The binder covered a patch of beta sheet and its neighbouring loops on the copper resistance protein CopC from Rhodospirillales, a surface where exposed hydrophobic side chains lie beside several arginines.

The target sequence was: MIPRRAMFGAPLLIAGPARAHSELRSSEPANGARLTSPPEMLTLRFNEGVWLTAVTLHDEAGRSVRLPLSRDITPRPIEQLAAPALGTGAWRLEWRAISADGHPVRGTIRFTIAPMP

The starting design, a 90-residue minibinder, was: SEQEMREAAFLEAVAEEMSQAMKEFIRQNPNASRAEFEAHMRRVIREFARQQGMELTPGLLRELEKELEDYVVLHAIQKEQHDRAQAAAQ

Backbone model:
């Protein structure tokens, strides 16, 4: 018997296990991270291979820059990108990808850059 | 807001519709151009919105264009894989 309490007390399950469960496992910077200096690299680690299709960084003023991406036909579970020069403040990284089974996935990573007090 | 939740649910539902439509389109039209594929997917989006009674606001259209861009990338990948498989079968 499946655990009924988890189903009744939990959010709706996504249909299609492989398609519904392609997700970001971790990132560098981590979501919620407070950095004392700008990162040199951005790393996105997924639970399975994906085709990363867009990465956009947004600053506090709403200005954004879209990062160049490789056009590799091989899906990859780990994507590493050179970071542009990032100033102090709050940053939002918006990412979009396609899972290996053909479904789009997306998410955001928020971090701050603030010098040591 | 309730409207933002409706639009988010619609975006998730239309992505499933677009995924199925893409698979069927590629099966029936393996040599179709990017432009033909894109036109087909736009028709799918418009018909699904009509069926759901969903108004295509400017904000929703911007998100749908991002979805469409993702499917155009996927079509190119799948067409490349198809062409490679055909060449290997010779």
């Amino acid at each position: 018997m499946i655990p009924r309490r988890a189903m009744f007390g939990a959010p709706l399950l996504i249909a299609g296990p492989a398609r519904a469960h392609s997700e970001l496992r971790s990132s560098e910077p981590a979501n919620g991270a407070r950095l004392t200096s700008p990162p040199e690299m951005l790393t996105l680690r997924f639970n399975e291979g994906v085709w990363l299709t867009a990465v956009t960084l947004h600053d506090e003023a709403g200005r954004s820059v879209r990062l160049p991406l490789s056009r590799d036909i091989t899906p990859r579970p780990i994507e590493q990108l050179a970071a542009p020069a990032l100033g102090t403040g709050a940053w939002r990284l918006e990412w979009r990808a396609i899972s290996a089974d053909g479904h789009p996935v997306r998410g955001t990573i928020r971090f701050t850059i603030a010098p040591m007090p | 807001s309730e409207q933002e939740m409706r639009e988010a649910a619609f975006l998730e539902a239309v992505a499933e519709e677009m995924s199925q439509a893409m698979k069927e389109f590629i099966r029936q039209n393996p040599n179709a151009s990017r432009a033909e594929f894109e036109a087909h997917m736009r028709r799918v989006i418009r018909e699904f919105a009509r069926q759901q009674g969903m108004e295509l606001t400017p904000g929703l259209l911007r998100e749908l264009e991002k979805e469409l861009e993702d499917y155009v990338v996927l079509h190119a990948i799948q067409k490349e894989q198809h062409d490679r498989a055909q060449a290997a079968a010779q």

Every structure and outcome here was predicted by computer, and none was checked by experiment. The binder's third helix supplied most of the starting interface, while its first helix reached the target's His103 and Arg19. Each round made one or more substitutions in the best design so far, which I'll call the baseline.

In round 1, the predicted effect of Y71F was much stronger binding. The binder's Tyr71, on helix 3, had rested against the target's Pro104, and phenylalanine kept that contact, while the binder's Ile77 picked up the target's Arg71. Aromatic rings sit well against proline. The tyrosine hydroxyl had no hydrogen bond to the target, so removing it may have spared the cost of partly burying a polar group. Phe71 was carried forward.

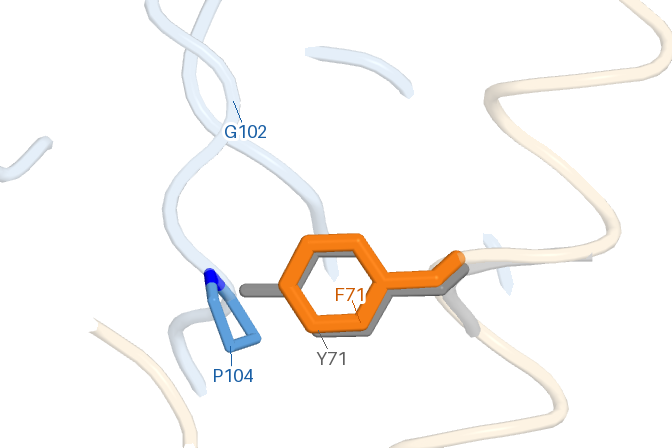
Y71F beside the target's Gly102 and Pro104, with the old binder laid onto the new pose, the old side chain gray, the new one orange and target residues blue. In every panel, a dashed line is a polar contact in that particular model; only those that persist from model to model count as bonds in the text.

Round 2 paired E67L with Q81I, both on helix 3, and left the design a far stronger binder in the prediction. The binder's Glu67 had formed a salt bridge with the target's Arg106, whereas leucine leaned on the target's Pro104. At binder position 81, isoleucine gave up glutamine's hydrogen bond to the backbone of the target's Ile73 but stayed against that residue. New salt bridges also joined the binder's Glu63 and Glu69 to the target's Arg106 and Arg96, respectively.

Matching nonpolar side chains to nonpolar partners probably helped, especially as Arg106 found another glutamate, but neither substitution could be credited alone. Both entered the baseline.

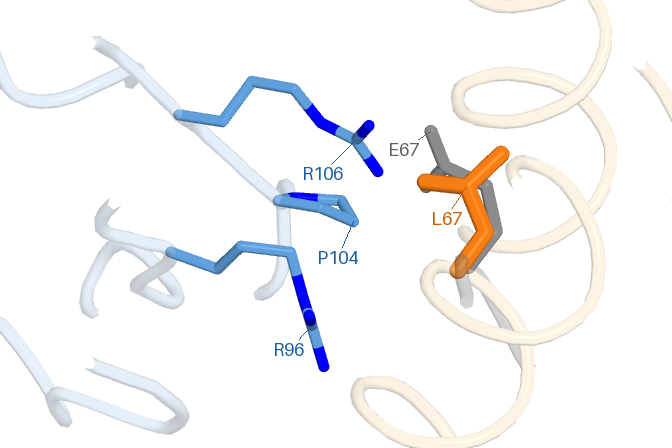
E67L with the target's Arg96, Pro104 and Arg106.

Once K23Q was made in round 3, the binder was expected to grip about as tightly as the baseline. Its Lys23, on helix 1, had only grazed the target's Asp101, and glutamine found no lasting partner. Such a marginal meeting of opposite charges was apparently worth little. Lys23 stayed.

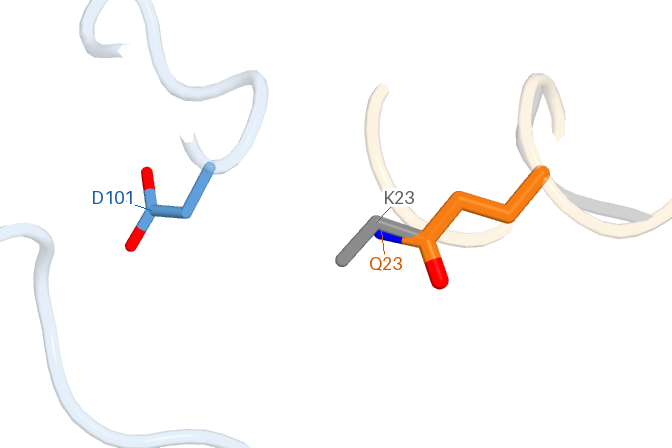
K23Q near the target's Asp101, with the old binder superimposed on the new pose.

In round 4, L74V appeared beneficial to predicted binding. Leu74, on the binder's third helix, had touched the target's Trp51, Ile98 and Gly102, and the shorter valine let go of Gly102. The pose shifted, bringing the binder's Phe71 onto the target's Ile98, although it also put the binder's Lys66 near the like-charged Arg96 of the target. The gain may have come from how the whole helix settled. Val74 was adopted.

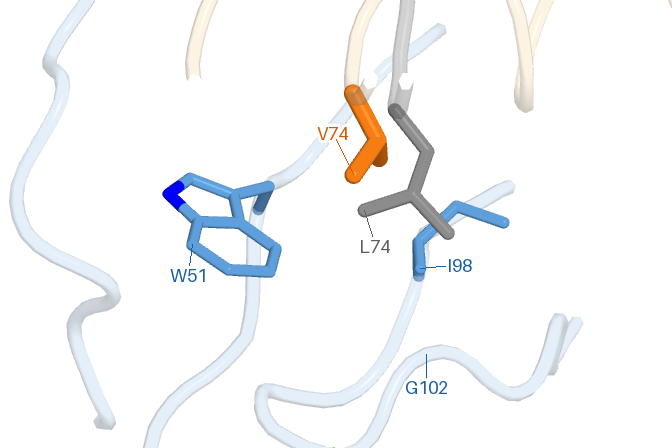
L74V among the target's Trp51, Ile98 and Gly102.

The binder with I77R, in round 5, matched the baseline in modelled binding. Its Ile77, on helix 3, had lain against the target's Trp51, Arg71 and Ile73. Arginine kept Trp51 and Ile73 and hydrogen-bonded to the target backbone at Ser70 and Asp72, and in the shifted pose the binder's Gln78 also reached Trp51. The cost of ordering and desolvating a long charged side chain may have cancelled those additions. Ile77 was retained.

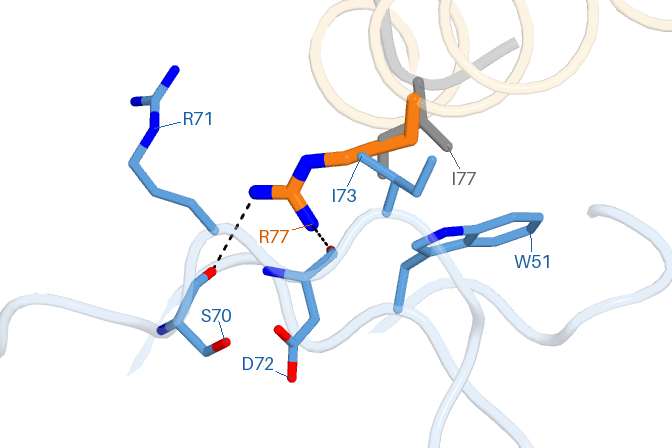
I77R with the target's Trp51 and the stretch from Ser70 to Ile73.

The computed effect of R62E in round 6 was that binding became neither stronger nor weaker. Neither side chain at this helix 3 position engaged the target consistently, which probably explains why even a charge reversal was tolerated. Elsewhere, the binder's Val73 gained a contact with the target's Arg71. The baseline kept Arg62.

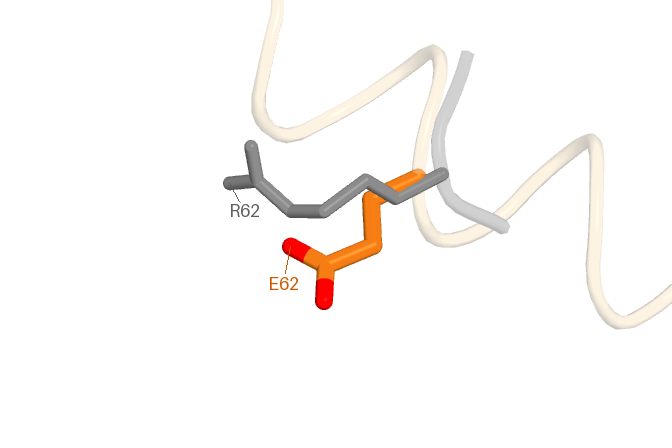
R62E, with no target residue near enough to be drawn.

In round 7, Q20A left the design an equally good binder by prediction. Gln20, on the binder's first helix, had just brushed the target's His103, and alanine made no persistent contact. The glutamine seemed to contribute little, and the substitution was not kept.

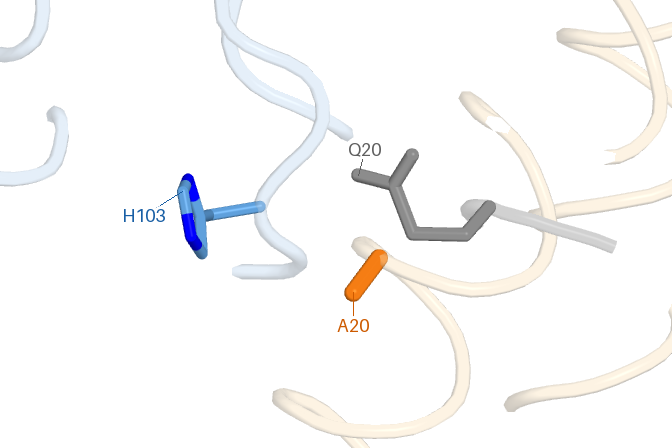
Q20A next to the target's His103.

Once L67I and D70Y were made together on helix 3 in round 8, the binder was predicted to hold the target far more loosely. Its Asp70 had hydrogen-bonded to the target's Thr53, formed a salt bridge with Arg96 and touched Ile98. In the different pose that followed, tyrosine lay against the target's Trp51, Ile73, Pro75, Ile98 and Ser99, with hydrogen bonds to the backbone from Ile98 to Ala100. Binder residue 67 moved from the target's Pro104 to Trp51.

Replacing a small, well-paired acid with a bulky ring plausibly upset the original docking, though L67I may have shared the blame. A long list of new contacts evidently need not mean a better fit. Both substitutions were dropped.

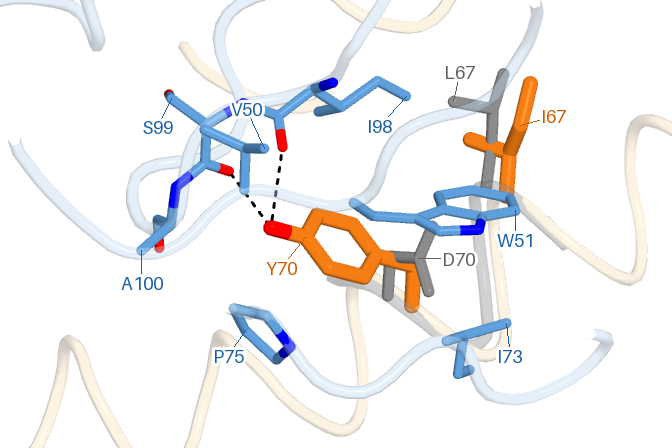
D70Y and L67I with target residues including Trp51, Ile73, Pro75 and Ile98 to Ala100, the old binder laid onto the new pose.

M22T, in round 9, appeared detrimental to computed binding. Met22 on the binder's first helix had skimmed the target's Gly102, and threonine had no stable contact. The pose moved: the binder's Val74 lost the target's Trp51, its Val73 gained the target's Arg71, and its Lys66 drew away from the target's Arg96. Since the methionine contact was so light, the harm was probably indirect, perhaps because polar, beta-branched threonine suits a helix poorly. Met22 remained.

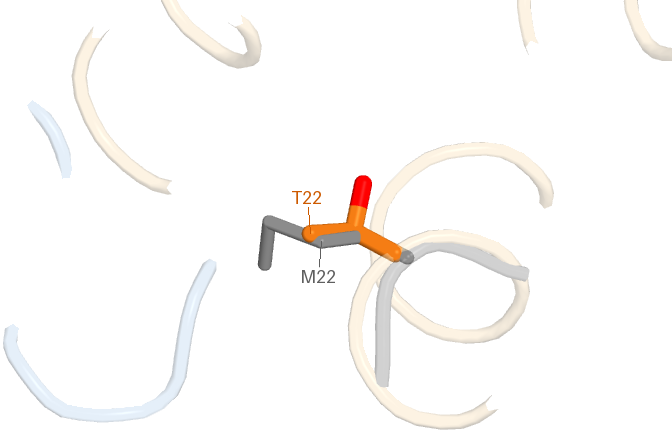
M22T with the old binder overlaid on the new pose and no target residue close enough to show.

In round 10, the binder with V74W was predicted to outbind the baseline. Valine had reached only the target's Trp51 and Ile98. Tryptophan kept both, spread across the target loop at Ala100, Asp101 and Gly102, and hydrogen-bonded to the backbone of Ser99 and Ala100. As the pose adjusted, the binder's Met22 met the target's Gly102 and its Val73 met the target's Arg71. The binder's Asp70 traded the target's Ile98 for Pro104, and its Lys66 left the unfavorable approach to the target's Arg96.

Size alone could not explain this, since valine had beaten the larger leucine. More likely, a flat ring fitted along the loop in a way that neither branched side chain could. Trp74 joined the baseline.

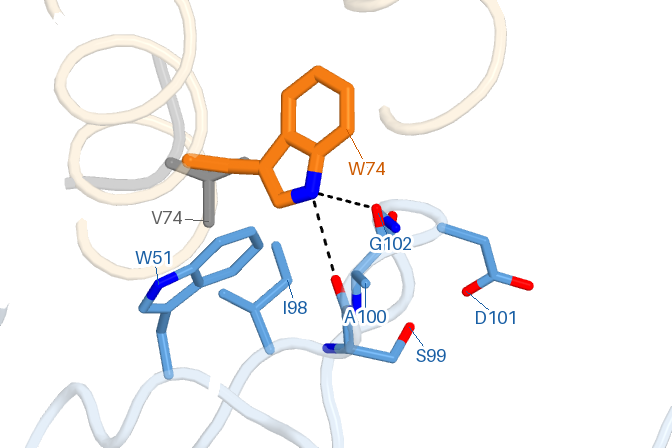
V74W against the target's Trp51 and Ile98 through Gly102.

The expected effect of I81R in round 11 was no real change in binding. The binder's Ile81 had contacted the target's Ile73, and arginine did too, adding a hydrogen bond to its backbone and a contact with the target's Trp51. Arginine's aliphatic stem may have stood in for isoleucine. The baseline kept Ile81.

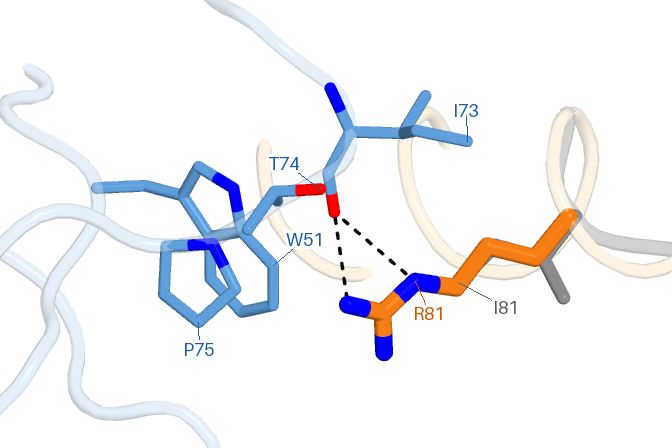
I81R with the target's Trp51, Ile73, Thr74 and Pro75.

Round 12's M22A left the binder just as good in modelled affinity. Alanine gave up methionine's contact with the target's Gly102, and the binder's Trp74 stopped packing against the target's Ala100. Alanine favors helices, so this fitted the idea that threonine's own character had been the earlier problem, although the baseline had changed in between. Met22 was left in place.

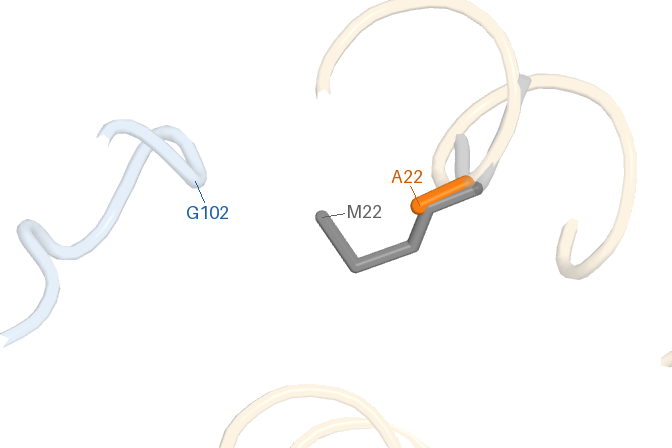
M22A beside the target's Gly102.

With E69D made in round 13, the binder's predicted grip was about as tight as before. Its Glu69, on helix 3, had formed salt bridges with the target's Arg66 and Arg96, while the shorter aspartate hardly reached Arg96. Salt bridges exposed to water often yield little net energy, which may have been the case here. Glu69 stayed.

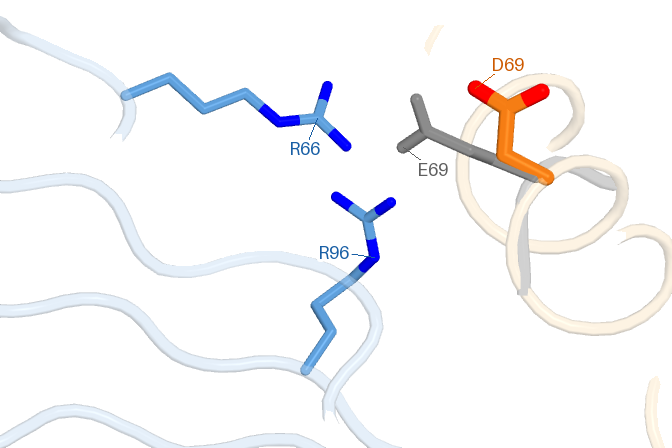
E69D with the target's Arg66 and Arg96.

In round 14, I77W appeared severely detrimental to predicted binding. Tryptophan touched the target's Trp51 and Ile73, just as isoleucine had, but the binder's Val73 lost the target's Arg71 and its Ile81 lost the target's Ile73. Those binder residues sit one helical turn to either side of position 77, so the rigid ring may have propped its neighbours away from the loop. The substitution was rejected.

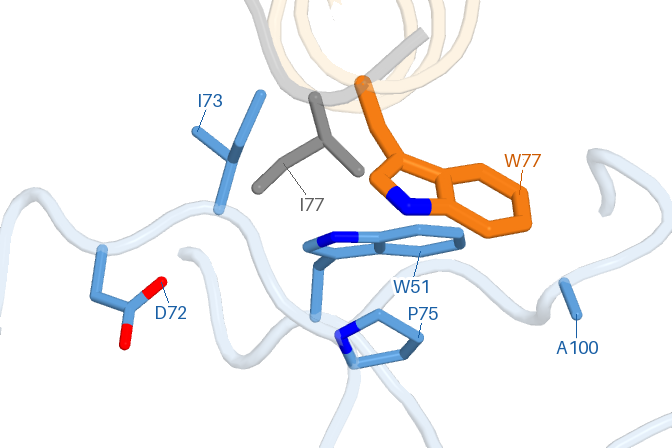
I77W among the target's Trp51, Asp72, Ile73, Pro75 and Ala100.

The binder with A15L, in round 15, equalled the baseline in computed binding. Its Ala15, on helix 1, had scarcely reached the target's Pro104, and leucine made fuller contact, while the binder's Lys66 came near the target's similarly charged Arg106. With the binder's Leu67 and Phe71 already on that proline, there may have been little left to gain. Ala15 was kept.

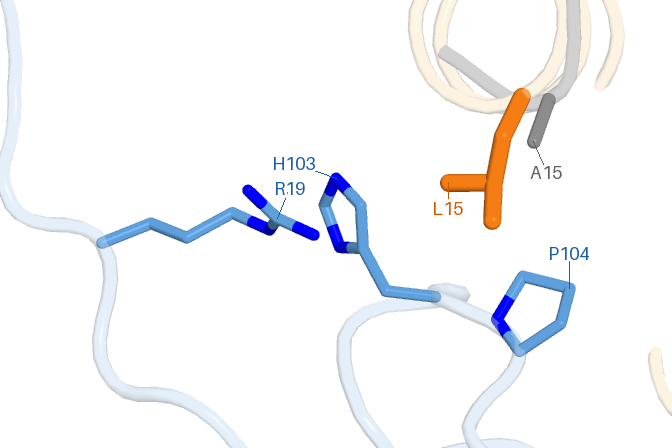
A15L with the target's Arg19, His103 and Pro104.

In round 16, the predicted effect of I77M was binding of much the same strength. Methionine preserved isoleucine's contact with the target's Trp51 but lost Ile73. A flexible chain could presumably adapt to the space where tryptophan could not. Ile77 remained in the baseline.

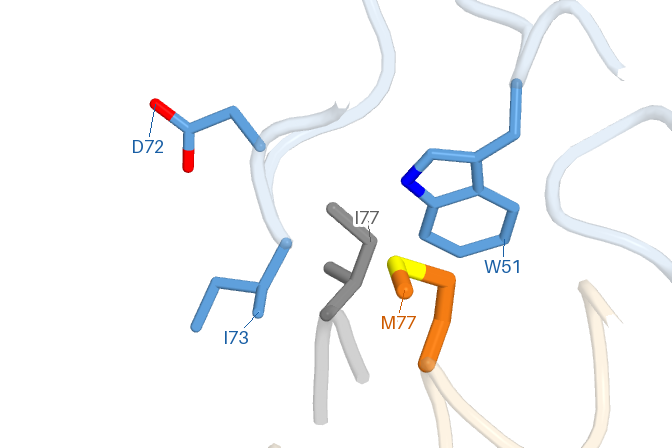
I77M near the target's Trp51, Asp72 and Ile73.

W74F, in round 17, left the design an equally capable binder in the prediction. Phenylalanine covered the same target residues, Trp51, Ile98 and Ala100 to Gly102, without tryptophan's hydrogen bonds to the backbone. That suggested aromatic coverage mattered more than those bonds. Trp74 was retained.

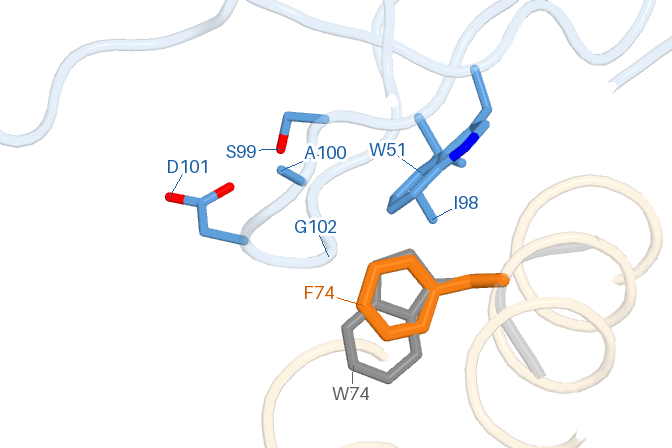
W74F with the target's Trp51 and Ile98 through Gly102.

Once I77V was made in round 18, the binder was expected to hold on about as firmly as the baseline. Valine, one carbon smaller than isoleucine, still met the target's Trp51 and Ile73, so the extra carbon seemed dispensable. The baseline did not change.

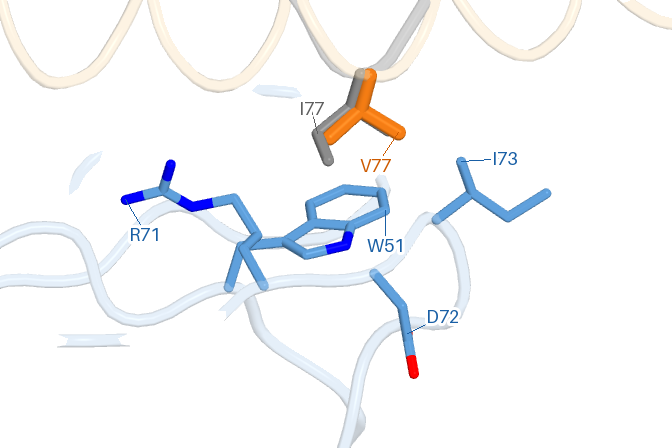
I77V beside the target's Trp51, Arg71, Asp72 and Ile73.

In round 19, E69Y appeared inconsequential for modelled binding. The binder exchanged its Glu69 salt bridges to the target's Arg66 and Arg96 for a tyrosine resting on the target's Thr53. As with aspartate, the result implied that these bridges were optional. Glu69 was kept.

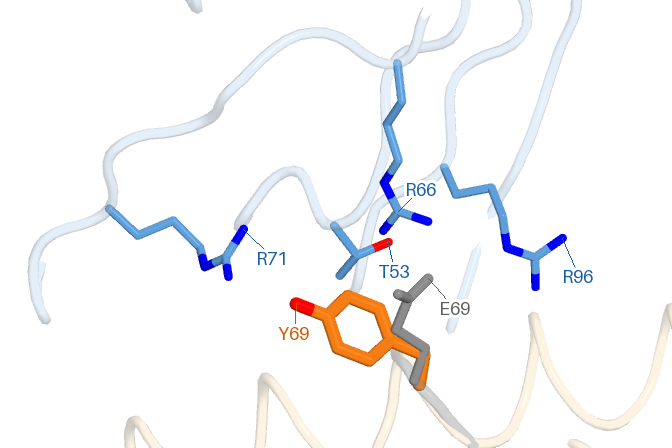
E69Y with the target's Thr53, Arg66, Arg71 and Arg96.

The best design overall was the baseline from round 10, which differed from the start by E67L, Y71F, L74W and Q81I. It ranked far above the starting design, and its interface was predicted with confidence.

Its sequence was: SEQEMREAAFLEAVAEEMSQAMKEFIRQNPNASRAEFEAHMRRVIREFARQQGMELTPGLLRELEKLLEDFVVWHAIQKEIHDRAQAAAQ

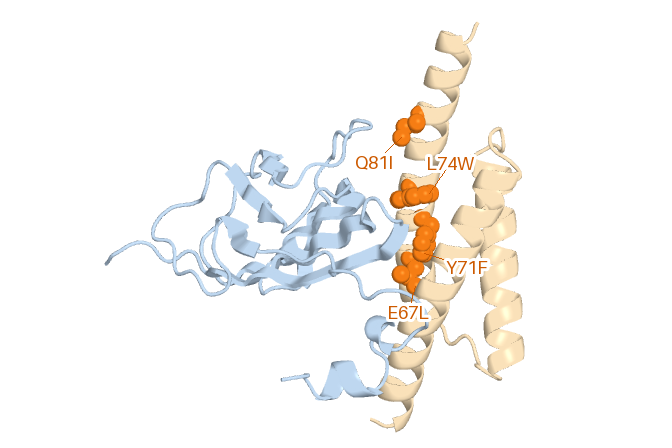
The whole final complex, with the target pale blue, the binder pale orange and side chains that differ from the start as orange spheres.

For this target, the predictions favored a helix that laid nonpolar side chains across the target's Pro104, Ile98, Trp51 and Ile73. On the binder, that meant phenylalanine over tyrosine at 71, and tryptophan or phenylalanine at 74 to cover the target loop from Ala100 to Gly102. Leu67 and Ile81 were favored as a pair, with arginine serving equally at 81. Binder position 77 accepted isoleucine, valine, methionine or arginine, all either compact or flexible. The binder's Asp70, paired with the target's Thr53 and Arg96, looked worth preserving, although it was never changed alone.

The predictions disfavored tryptophan at binder position 77, threonine at 22, and the combination of L67I with D70Y. They were indifferent to the substitutions tried at binder positions 15, 20, 23, 62 and 69. On the whole, they rewarded a well-fitted hydrophobic face more than extra hydrogen bonds or salt bridges around its edge.